# Redesigning a minibinder against hypoxanthine phosphoribosyltransferase

The starting design was an 87-residue minibinder that lay with two helices against hypoxanthine phosphoribosyltransferase, a purine salvage enzyme, from Cytophagales. All structures and binding outcomes here were estimated by computation, and none was measured.

Target sequence: MESSTRLLIQDKYFVPYLSEQQMRQRVQELGKQIATDYADKKPLLLCILNGSFIFAADLVRSMDTVCQVSFLKYSSYIKDKSSNQAKDLLGIQGLNENLKDRHLIVVEDIVDTGTTMDKLLKELDSHKPASIEIATCLFKPSALKFNISPKYVAFSIPNHFVIGYGLDYDNYGRHLSGIYICDEDE

Starting binder sequence: MTLAQMKRKYLAELERDAVKIVELMHNRDGRPVSDPAFQREAIAEIYNQFKFPFGIDEGDLAELEALLYRVGREAVAEVERRERARR

Modelled complex:
């Protein structure tokens, strides 16, 4: 049975934009490229929850090289006025690896404005890794507001709202096997 | 969607995005935009990032491919012009 061409999630309609087959093909290409670039470097993939979980899994399975994988949460930590226990190390939760002299690949579901990525890159750089690169499933070049250049981009897309393949609207839609774009009646 | 519809709706944004991507690549690795290897890589990158967009009808995919290579070449040319103007 064919699925509906238009999905209702909460109060918004979405239409198919990138199919599962297209996602699989491009992610496989990207994984092979990364494996070639990082041969013998044993990269540590830092996969940013929640949105990257599908992209990261598919990307890693497409890489034929020795690597480590960690899933982590990153938040723009803002010190609570009632707390004086600021350790400036922590916007990052779930990271158990020593980052010094490691080759890091930050794995994200989307880079749009770059606000969160800019802060994360600065935080990671303070740990003196050998290198940091970004692998992102989606990129919105026109939305970018920071000097960030993702090295590995599966797809560039228009500046529109999307869900699927880990991306969500109110935590719904992450399970969709492709990318769906918000249906604006234009 | 037909390719004609995609062009009407998205081509200008795609062209701007391609220029931005070439600029980002140039800034990242520092090679001159005139370097033939850089140009080939940039054109391939544009193609690879956009080759599946917009739900294009299968009958239009060959024309889409040609369009994307043209967009990539034009983006490289534009960034090369900007690089010269900054000198």
């Amino acid at each position: 049975m064919e699925s509906s061409t238009r999905l209702l999630i909460q109060d918004k309609y979405f239409v198919p934009y990138l199919s599962e087959q297209q996602m699989r093909q491009r992610v496989q290409e990207l994984g092979k490229q990364i494996a070639t670039d990082y041969a013998d470097k044993k990269p540590l993939l830092l996969c940013i929850l929640n949105g990257s979980f599908i992209f990261a899994a598919d990307l890693v399975r497409s890489m034929d090289t020795v690597c480590q994988v960690s899933f982590l949460k990153y938040s723009s930590y803002i010190k609570d006025k009632s707390s004086n226990q600021a350790k400036d190390l922590l916007g990052i939760q779930g990271l158990n690896e020593n980052l010094k002299d490691r080759h890091l690949i930050v794995v994200e579901d989307i880079v749009d404005t770059g606000t969160t990525m800019d802060k994360l890159l600065k935080e990671l750089d303070s740990h003196k890794p050998a290198s940091i690169e970004i692998a992102t499933c989606l990129f919105k070049p026109s939305a970018l507001k920071f000097n960030i250049s993702p090295k590995y981009v599966a797809f560039s897309i228009p500046n529109h709202f999307v869900i699927g393949y880990g991306l969500d609207y109110d935590n719904y839609g992450r399970h969709l096997s492709g990318i769906y774009i918000c249906d604006e009646d234009e | 969607m037909t390719l004609a519809q995609m062009k009407r709706k998205y081509l200008a944004e795609l062209e701007r995005d391609a220029v931005k991507i070439v600029e980002l690549m140039h800034n990242r690795d520092g090679r001159p935009v005139s370097d033939p290897a850089f140009q080939r890589e940039a054109i391939a990158e544009i193609y690879n990032q956009f080759k599946f967009p917009f739900g294009i009808d299968e009958g239009d995919l060959a024309e889409l491919e040609a369009l994307l290579y043209r967009v990539g070449r034009e983006a490289v040319a534009e960034v090369e012009r900007r690089e010269r103007a900054r000198r």

Binder helix 1 ran along the target's loops. Its Y10 and E13 met target P158, its D17, K20 and I21 gathered around target P141, and its L24 and R28 reached target S149. On binder helix 2, Q49 and F50 met target S156, K51 formed a salt bridge with target E29, and F52 rested against target Q22, Q25, R26 and F155. Binder F54, in the following loop, touched target Y17 and P158.

Each round mutated the baseline, meaning the best design so far. All mutations were in the binder.

## Helix 1 and the end of helix 2

Round 1 combined I21→Y and F54→R, and the binder was predicted to be far looser than the baseline. I21 had leaned on target P141, and F54 on target Y17 and P158, but the variant had no reliable pose. A bulky ring at 21 or a charge at 54 could each have disturbed these largely nonpolar contacts.

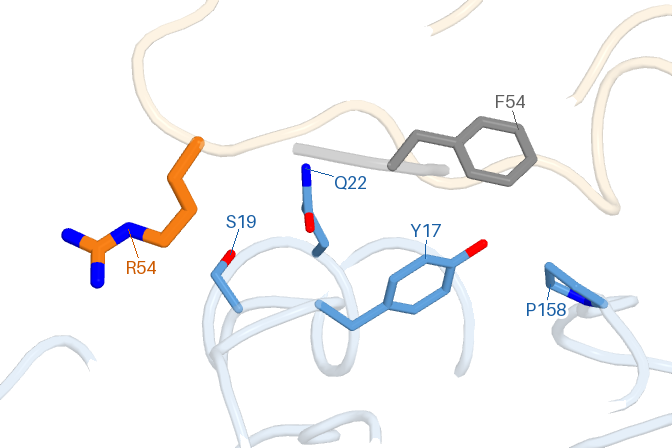
F54→R laid onto the earlier pose near target Y17, S19, Q22 and P158, with the old side chain gray, the new one orange and target residues blue. The close-ups each come from a single predicted structure, whose polar contacts are dashed; the description keeps to bonds found in a majority of the models.

Round 2 tested I21→S with E45→L, and this binder was expected to bind more weakly. Serine only grazed target P141, which isoleucine had packed against, while leucine lost E45's faint contact with target R26 and V153. The binder's K51 salt bridge also disappeared, and new contacts from its Y10 and E13 evidently did not compensate. Reduced nonpolar cover of the proline was one possible cause.

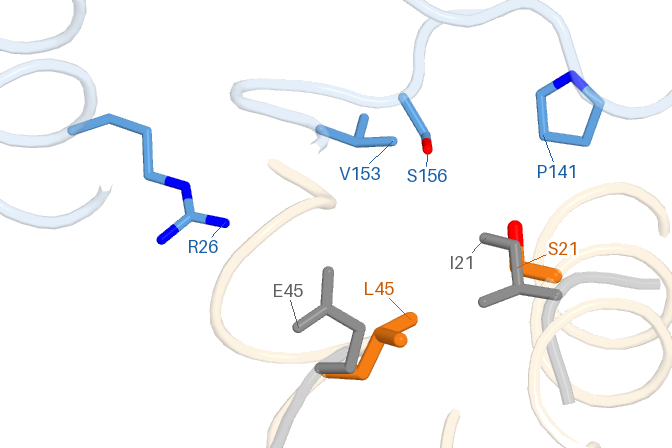
I21→S and E45→L, with target R26, P141, V153 and S156.

With D17→V and F52→S in place in round 3, the model suggested much poorer binding. D17 had touched target P141, and F52 had spanned target Q22, Q25, R26 and F155. No dependable pose remained. Serine could hardly fill the space of a phenyl ring, although the valine may also have contributed.

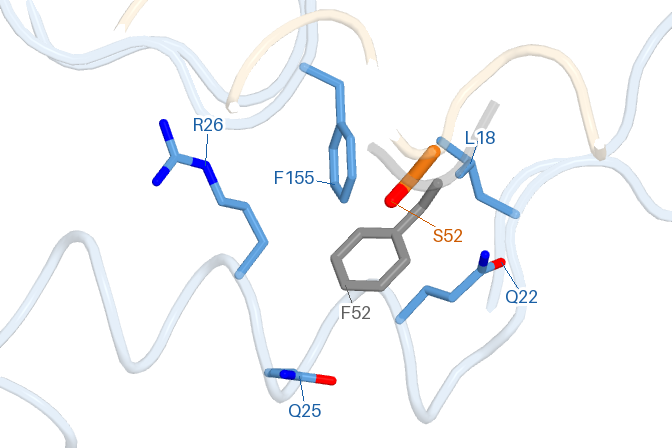
F52→S, with target L18, Q22, Q25, R26 and F155.

For round 4's L24→S and F54→Y, computed binding strength shrank sharply. L24 had nestled against target F139, L144 and S149, a mostly greasy patch that a small polar serine would cover poorly. The variant could not be placed with confidence, and the effect of the added hydroxyl at 54 could not be separated out.

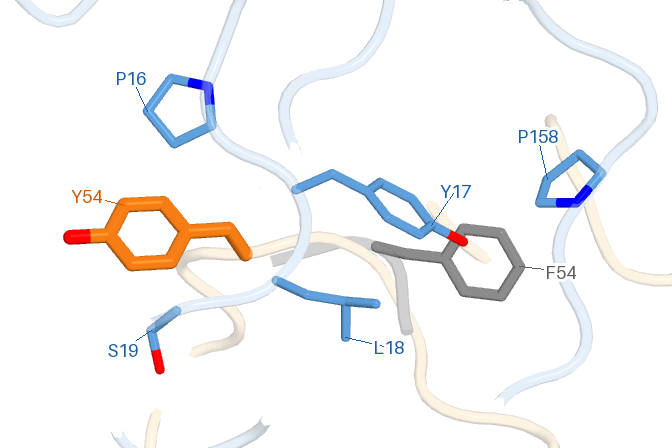
F54→Y laid onto the earlier pose, with target P16, Y17, L18, S19 and P158.

## Around target S156 and P158

Round 5, F50→Y, was a predicted improvement on the baseline. Tyrosine lay against target S156 just as phenylalanine had, with no hydrogen bond of its own. The change appeared at binder P53, which now touched target Y17 and L18 and made a backbone hydrogen bond to that tyrosine. The more polar ring may have let the helix end settle differently. Y50 was carried forward.

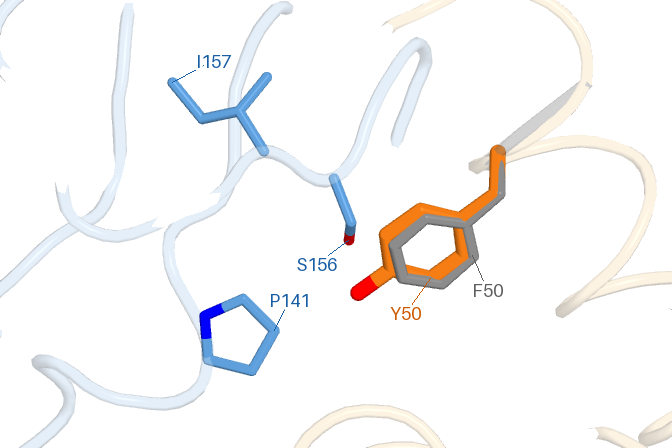
F50→Y, with target P141, S156 and I157.

In round 6, predicted affinity for E13→H stayed about the same. Glutamate had hydrogen-bonded to target S142 and the backbone of target N159, whereas histidine kept only the packing on target P158. Those bonds apparently added little, as often happens where water competes for the same partners. The baseline kept E13.

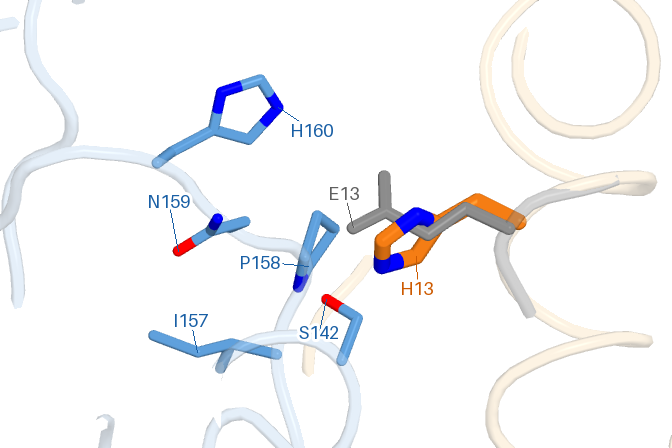
E13→H, with target S142, I157, P158, N159 and H160.

Round 7's Y10→L left the binder far looser in the prediction. The tyrosine ring had rested on target P158 and H160, and with leucine no trustworthy pose emerged. There were therefore no new contacts from which to read a cause.

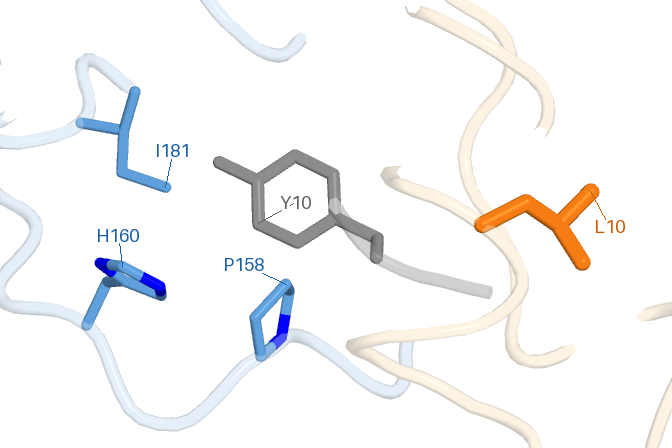
Y10→L laid onto the earlier pose, with target P158, H160 and I181.

## Side chains along both helices

Round 8 paired R28→Y with F52→M, and the binder was computed to bind more weakly. Tyrosine still touched target S149 but gave up arginine's hydrogen bond to it and the contact with target K151. Methionine kept most of F52's neighbors but lost target R26, and binder P53 slipped off target L18. Either thinned patch could have accounted for the decline.

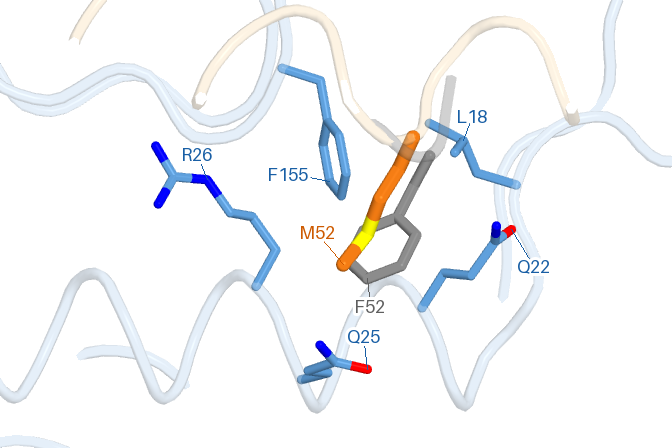
F52→M, with target L18, Q22, Q25, R26 and F155.

With D17→Q and Q49→V in round 9, modelled binding was worse. Glutamine at 17 added hydrogen bonds to target S142 and the backbone of target I157. Valine kept the backbone bond to target S156 and picked up target F155, but could not supply Q49's side-chain bond to the serine. Binder P53 again lost target L18. New hydrogen bonds in one place did not guarantee a better interface.

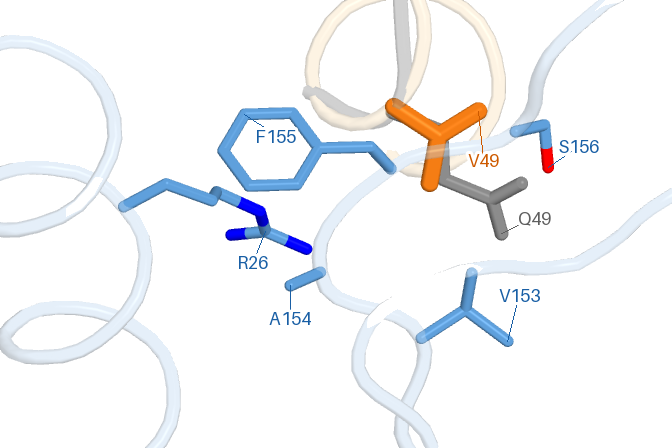
Q49→V, with target R26, V153, A154, F155 and S156.

For Y10→M in round 10, the expected strength of binding persisted, and Y10 was retained. Methionine made no lasting contact where tyrosine had met target P158 and H160, and binder E13 and K20 lost contacts too. The ring thus seemed dispensable, and the contacts did not explain why leucine had fared so much worse.

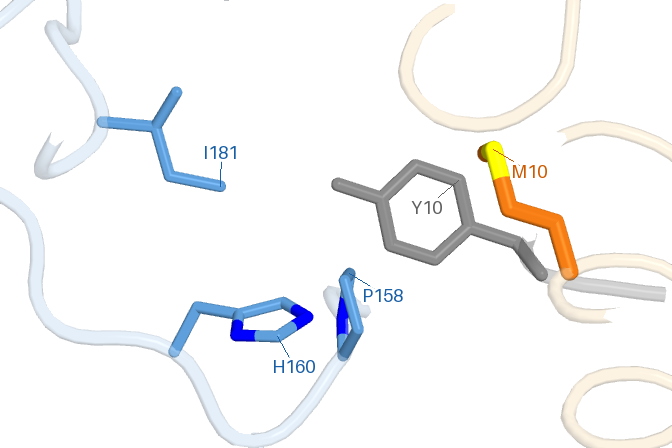
Y10→M, with target P158, H160 and I181.

## The target stretch from P150 to P158

Round 11 brought Q49→R and P53→V, a computed improvement on the baseline. Arginine kept the packing on target V153 and S156 and the backbone bond to the latter, while trading the side-chain bond to that serine for one to the backbone of target P150. Valine preserved the backbone bond to target Y17 and the contact with target F155, and exchanged packing on target Y17 and L18 for I157.

On helix 1, binder K20 gained hydrogen bonds to the backbone of target P141 and L144, and binder D17 reached target S142, although binder E13 lost its bond to target N159. Arginine's reach and valine's nonpolar fit may both have helped, but neither was isolated. Both joined the baseline.

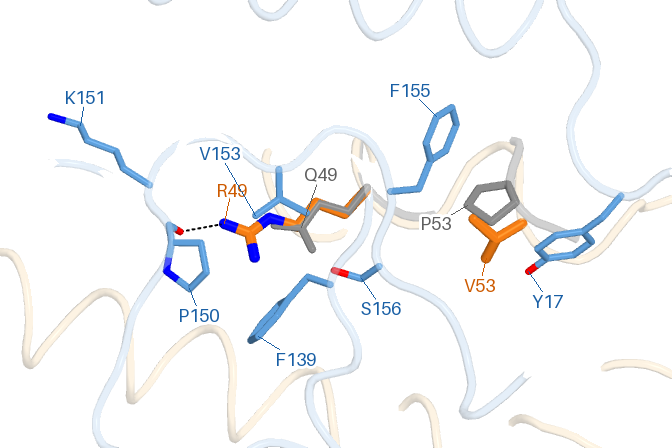
Q49→R and P53→V, with target Y17, F139, P150, K151, V153, F155 and S156.

In round 12, predicted affinity for F54→L went down. Phenylalanine by then only brushed target P158, and leucine had no stable contact. Farther away, binder D17 lost target S142 and binder K20 lost target L144. The ring may have supported the binder's overall seating more than its own contact suggested.

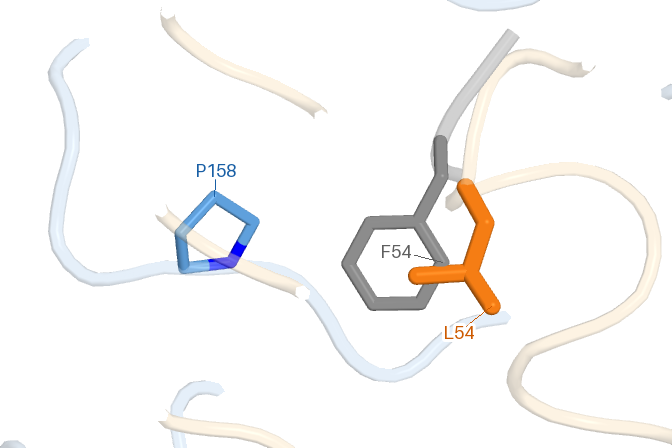
F54→L, with target P158.

Round 13's Y10→F was predicted to be on par with the baseline and was not kept. Phenylalanine covered target P158 and H160 as tyrosine had, so the hydroxyl appeared to contribute little.

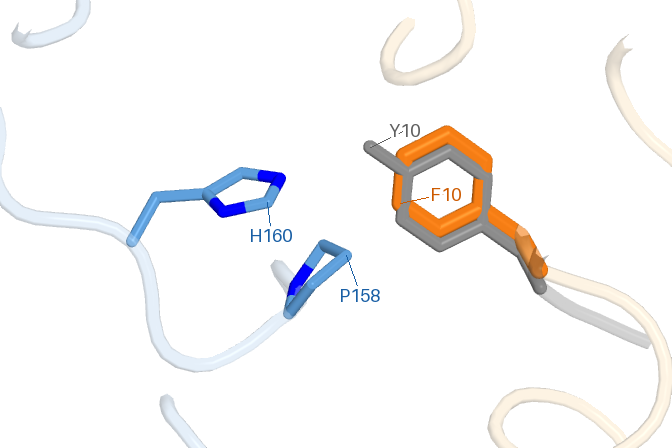
Y10→F, with target P158 and H160.

Round 14 evaluated E13→A, and this binder was expected to bind about as strongly as the baseline, which stayed in place. Glutamate had only skimmed target S142, P158 and N159, so alanine's lack of contact apparently cost little.

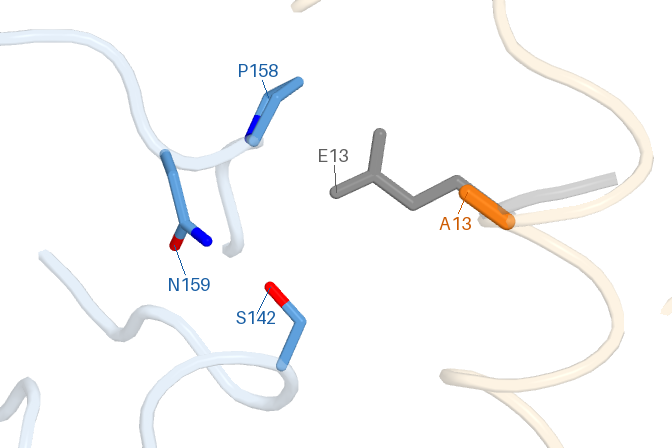
E13→A, with target S142, P158 and N159.

With R49→K in round 15, the model pointed to poorer binding. Lysine retained the positive charge, the contact with target V153 and the backbone bond to target S156. It lost the bond to target P150 and the packing on the serine. Charge alone seemed insufficient, and arginine's longer reach and broad hydrogen-bonding head probably suited this spot better.

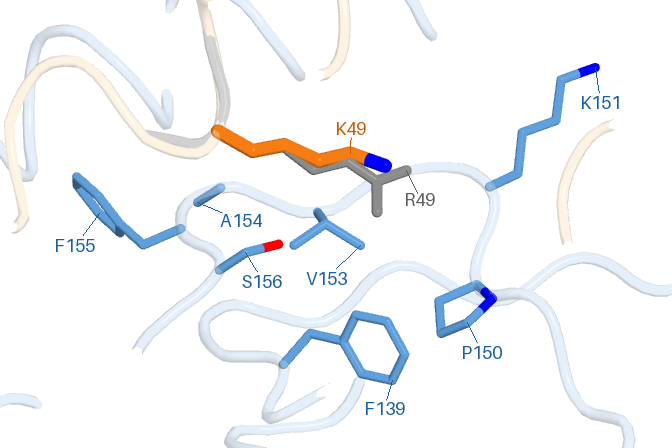
R49→K, with target F139, P150, K151, V153, A154, F155 and S156.

## Helix 1 and the loop around target P141

For E13→D in round 16, computed binding strength held roughly steady, and the baseline was unchanged. The shorter acid lost glutamate's marginal contacts, and binder D17 no longer touched target S142. Position 13 again behaved like a tolerant edge position.

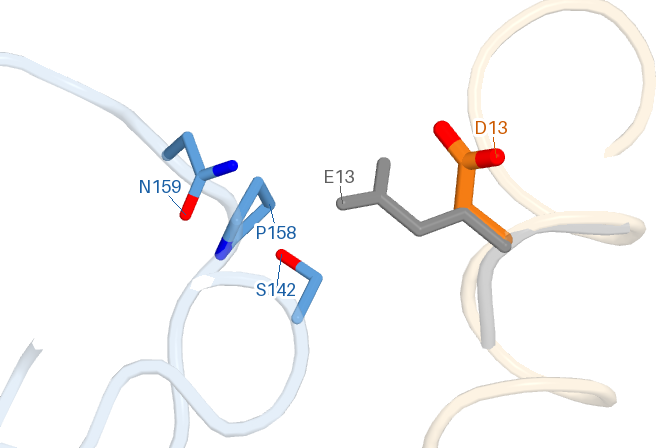
E13→D, with target S142, P158 and N159.

Round 17 combined E13→H and L24→F, a large predicted regression. Histidine made no consistent contact. Phenylalanine touched only target S149, losing leucine's backbone bond to it and the packing on target F139 and L144. Binder Y10, D17 and K20 also shed contacts. Since E13→H alone had been neutral on an earlier baseline, the likelier cause was a rigid ring that fitted leucine's niche poorly.

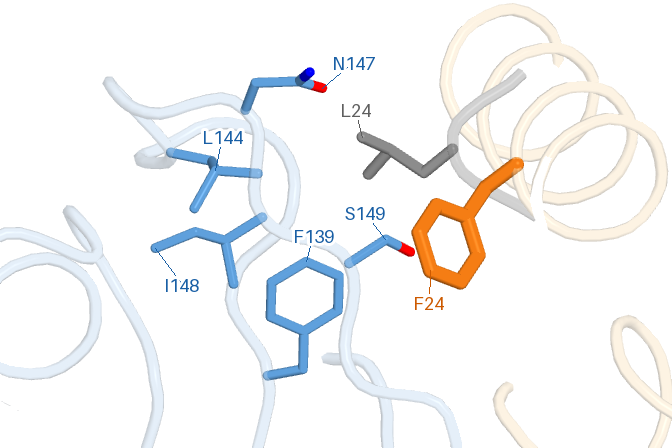
L24→F, with target F139, L144, N147, I148 and S149.

In round 18, predicted affinity for D17→E stayed about level, and D17 remained. The longer acid still met target P141 and turned the contact with target S142 into a hydrogen bond. Meanwhile binder Y10 lost target H160 and binder R49 lost its packing on target S156, which may have offset any gain.

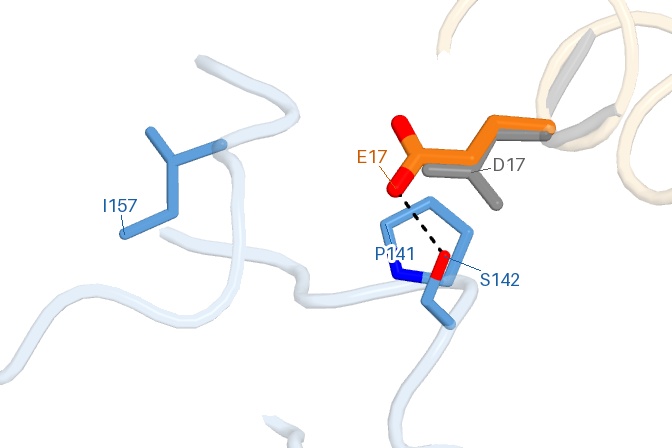
D17→E, with target P141, S142 and I157.

## What this target wants from a binder

The best design came from round 11 and carried Q49→R, F50→Y and P53→V. It had a confidently modelled interface and was predicted to bind far better than the start.

Final binder sequence: MTLAQMKRKYLAELERDAVKIVELMHNRDGRPVSDPAFQREAIAEIYNRYKFVFGIDEGDLAELEALLYRVGREAVAEVERRERARR

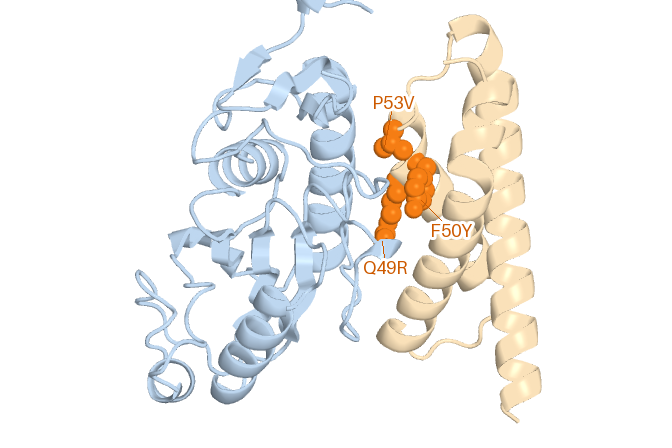
The whole final complex, with the target pale blue, the binder pale orange and the side chains changed from the start as orange spheres.

On binder helix 2, the predictions favored tyrosine over phenylalanine at 50, and arginine over lysine at 49, where it reached the backbone of target P150. Valine at 53, against target F155 and I157, was favored in combination with that arginine. Backbone bonds to target Y17 and S156 and the binder's K51 salt bridge also held this side. Phenylalanine was preferred to leucine at 54.

The predictions also favored keeping binder I21 on target P141, L24 against target F139 and L144, R28 bonded to target S149, and F52 across target Q22, Q25, R26 and F155. These four were only changed in pairs, so their individual importance was less certain. Binder positions 10, 13 and 17 offered more freedom: phenylalanine or methionine at 10, histidine, alanine or aspartate at 13, and glutamate at 17 were all roughly neutral.

The changes to avoid, by these predictions, were leucine at 10, serine in place of the binder's nonpolar anchors, and a bulky ring at 21 or 24.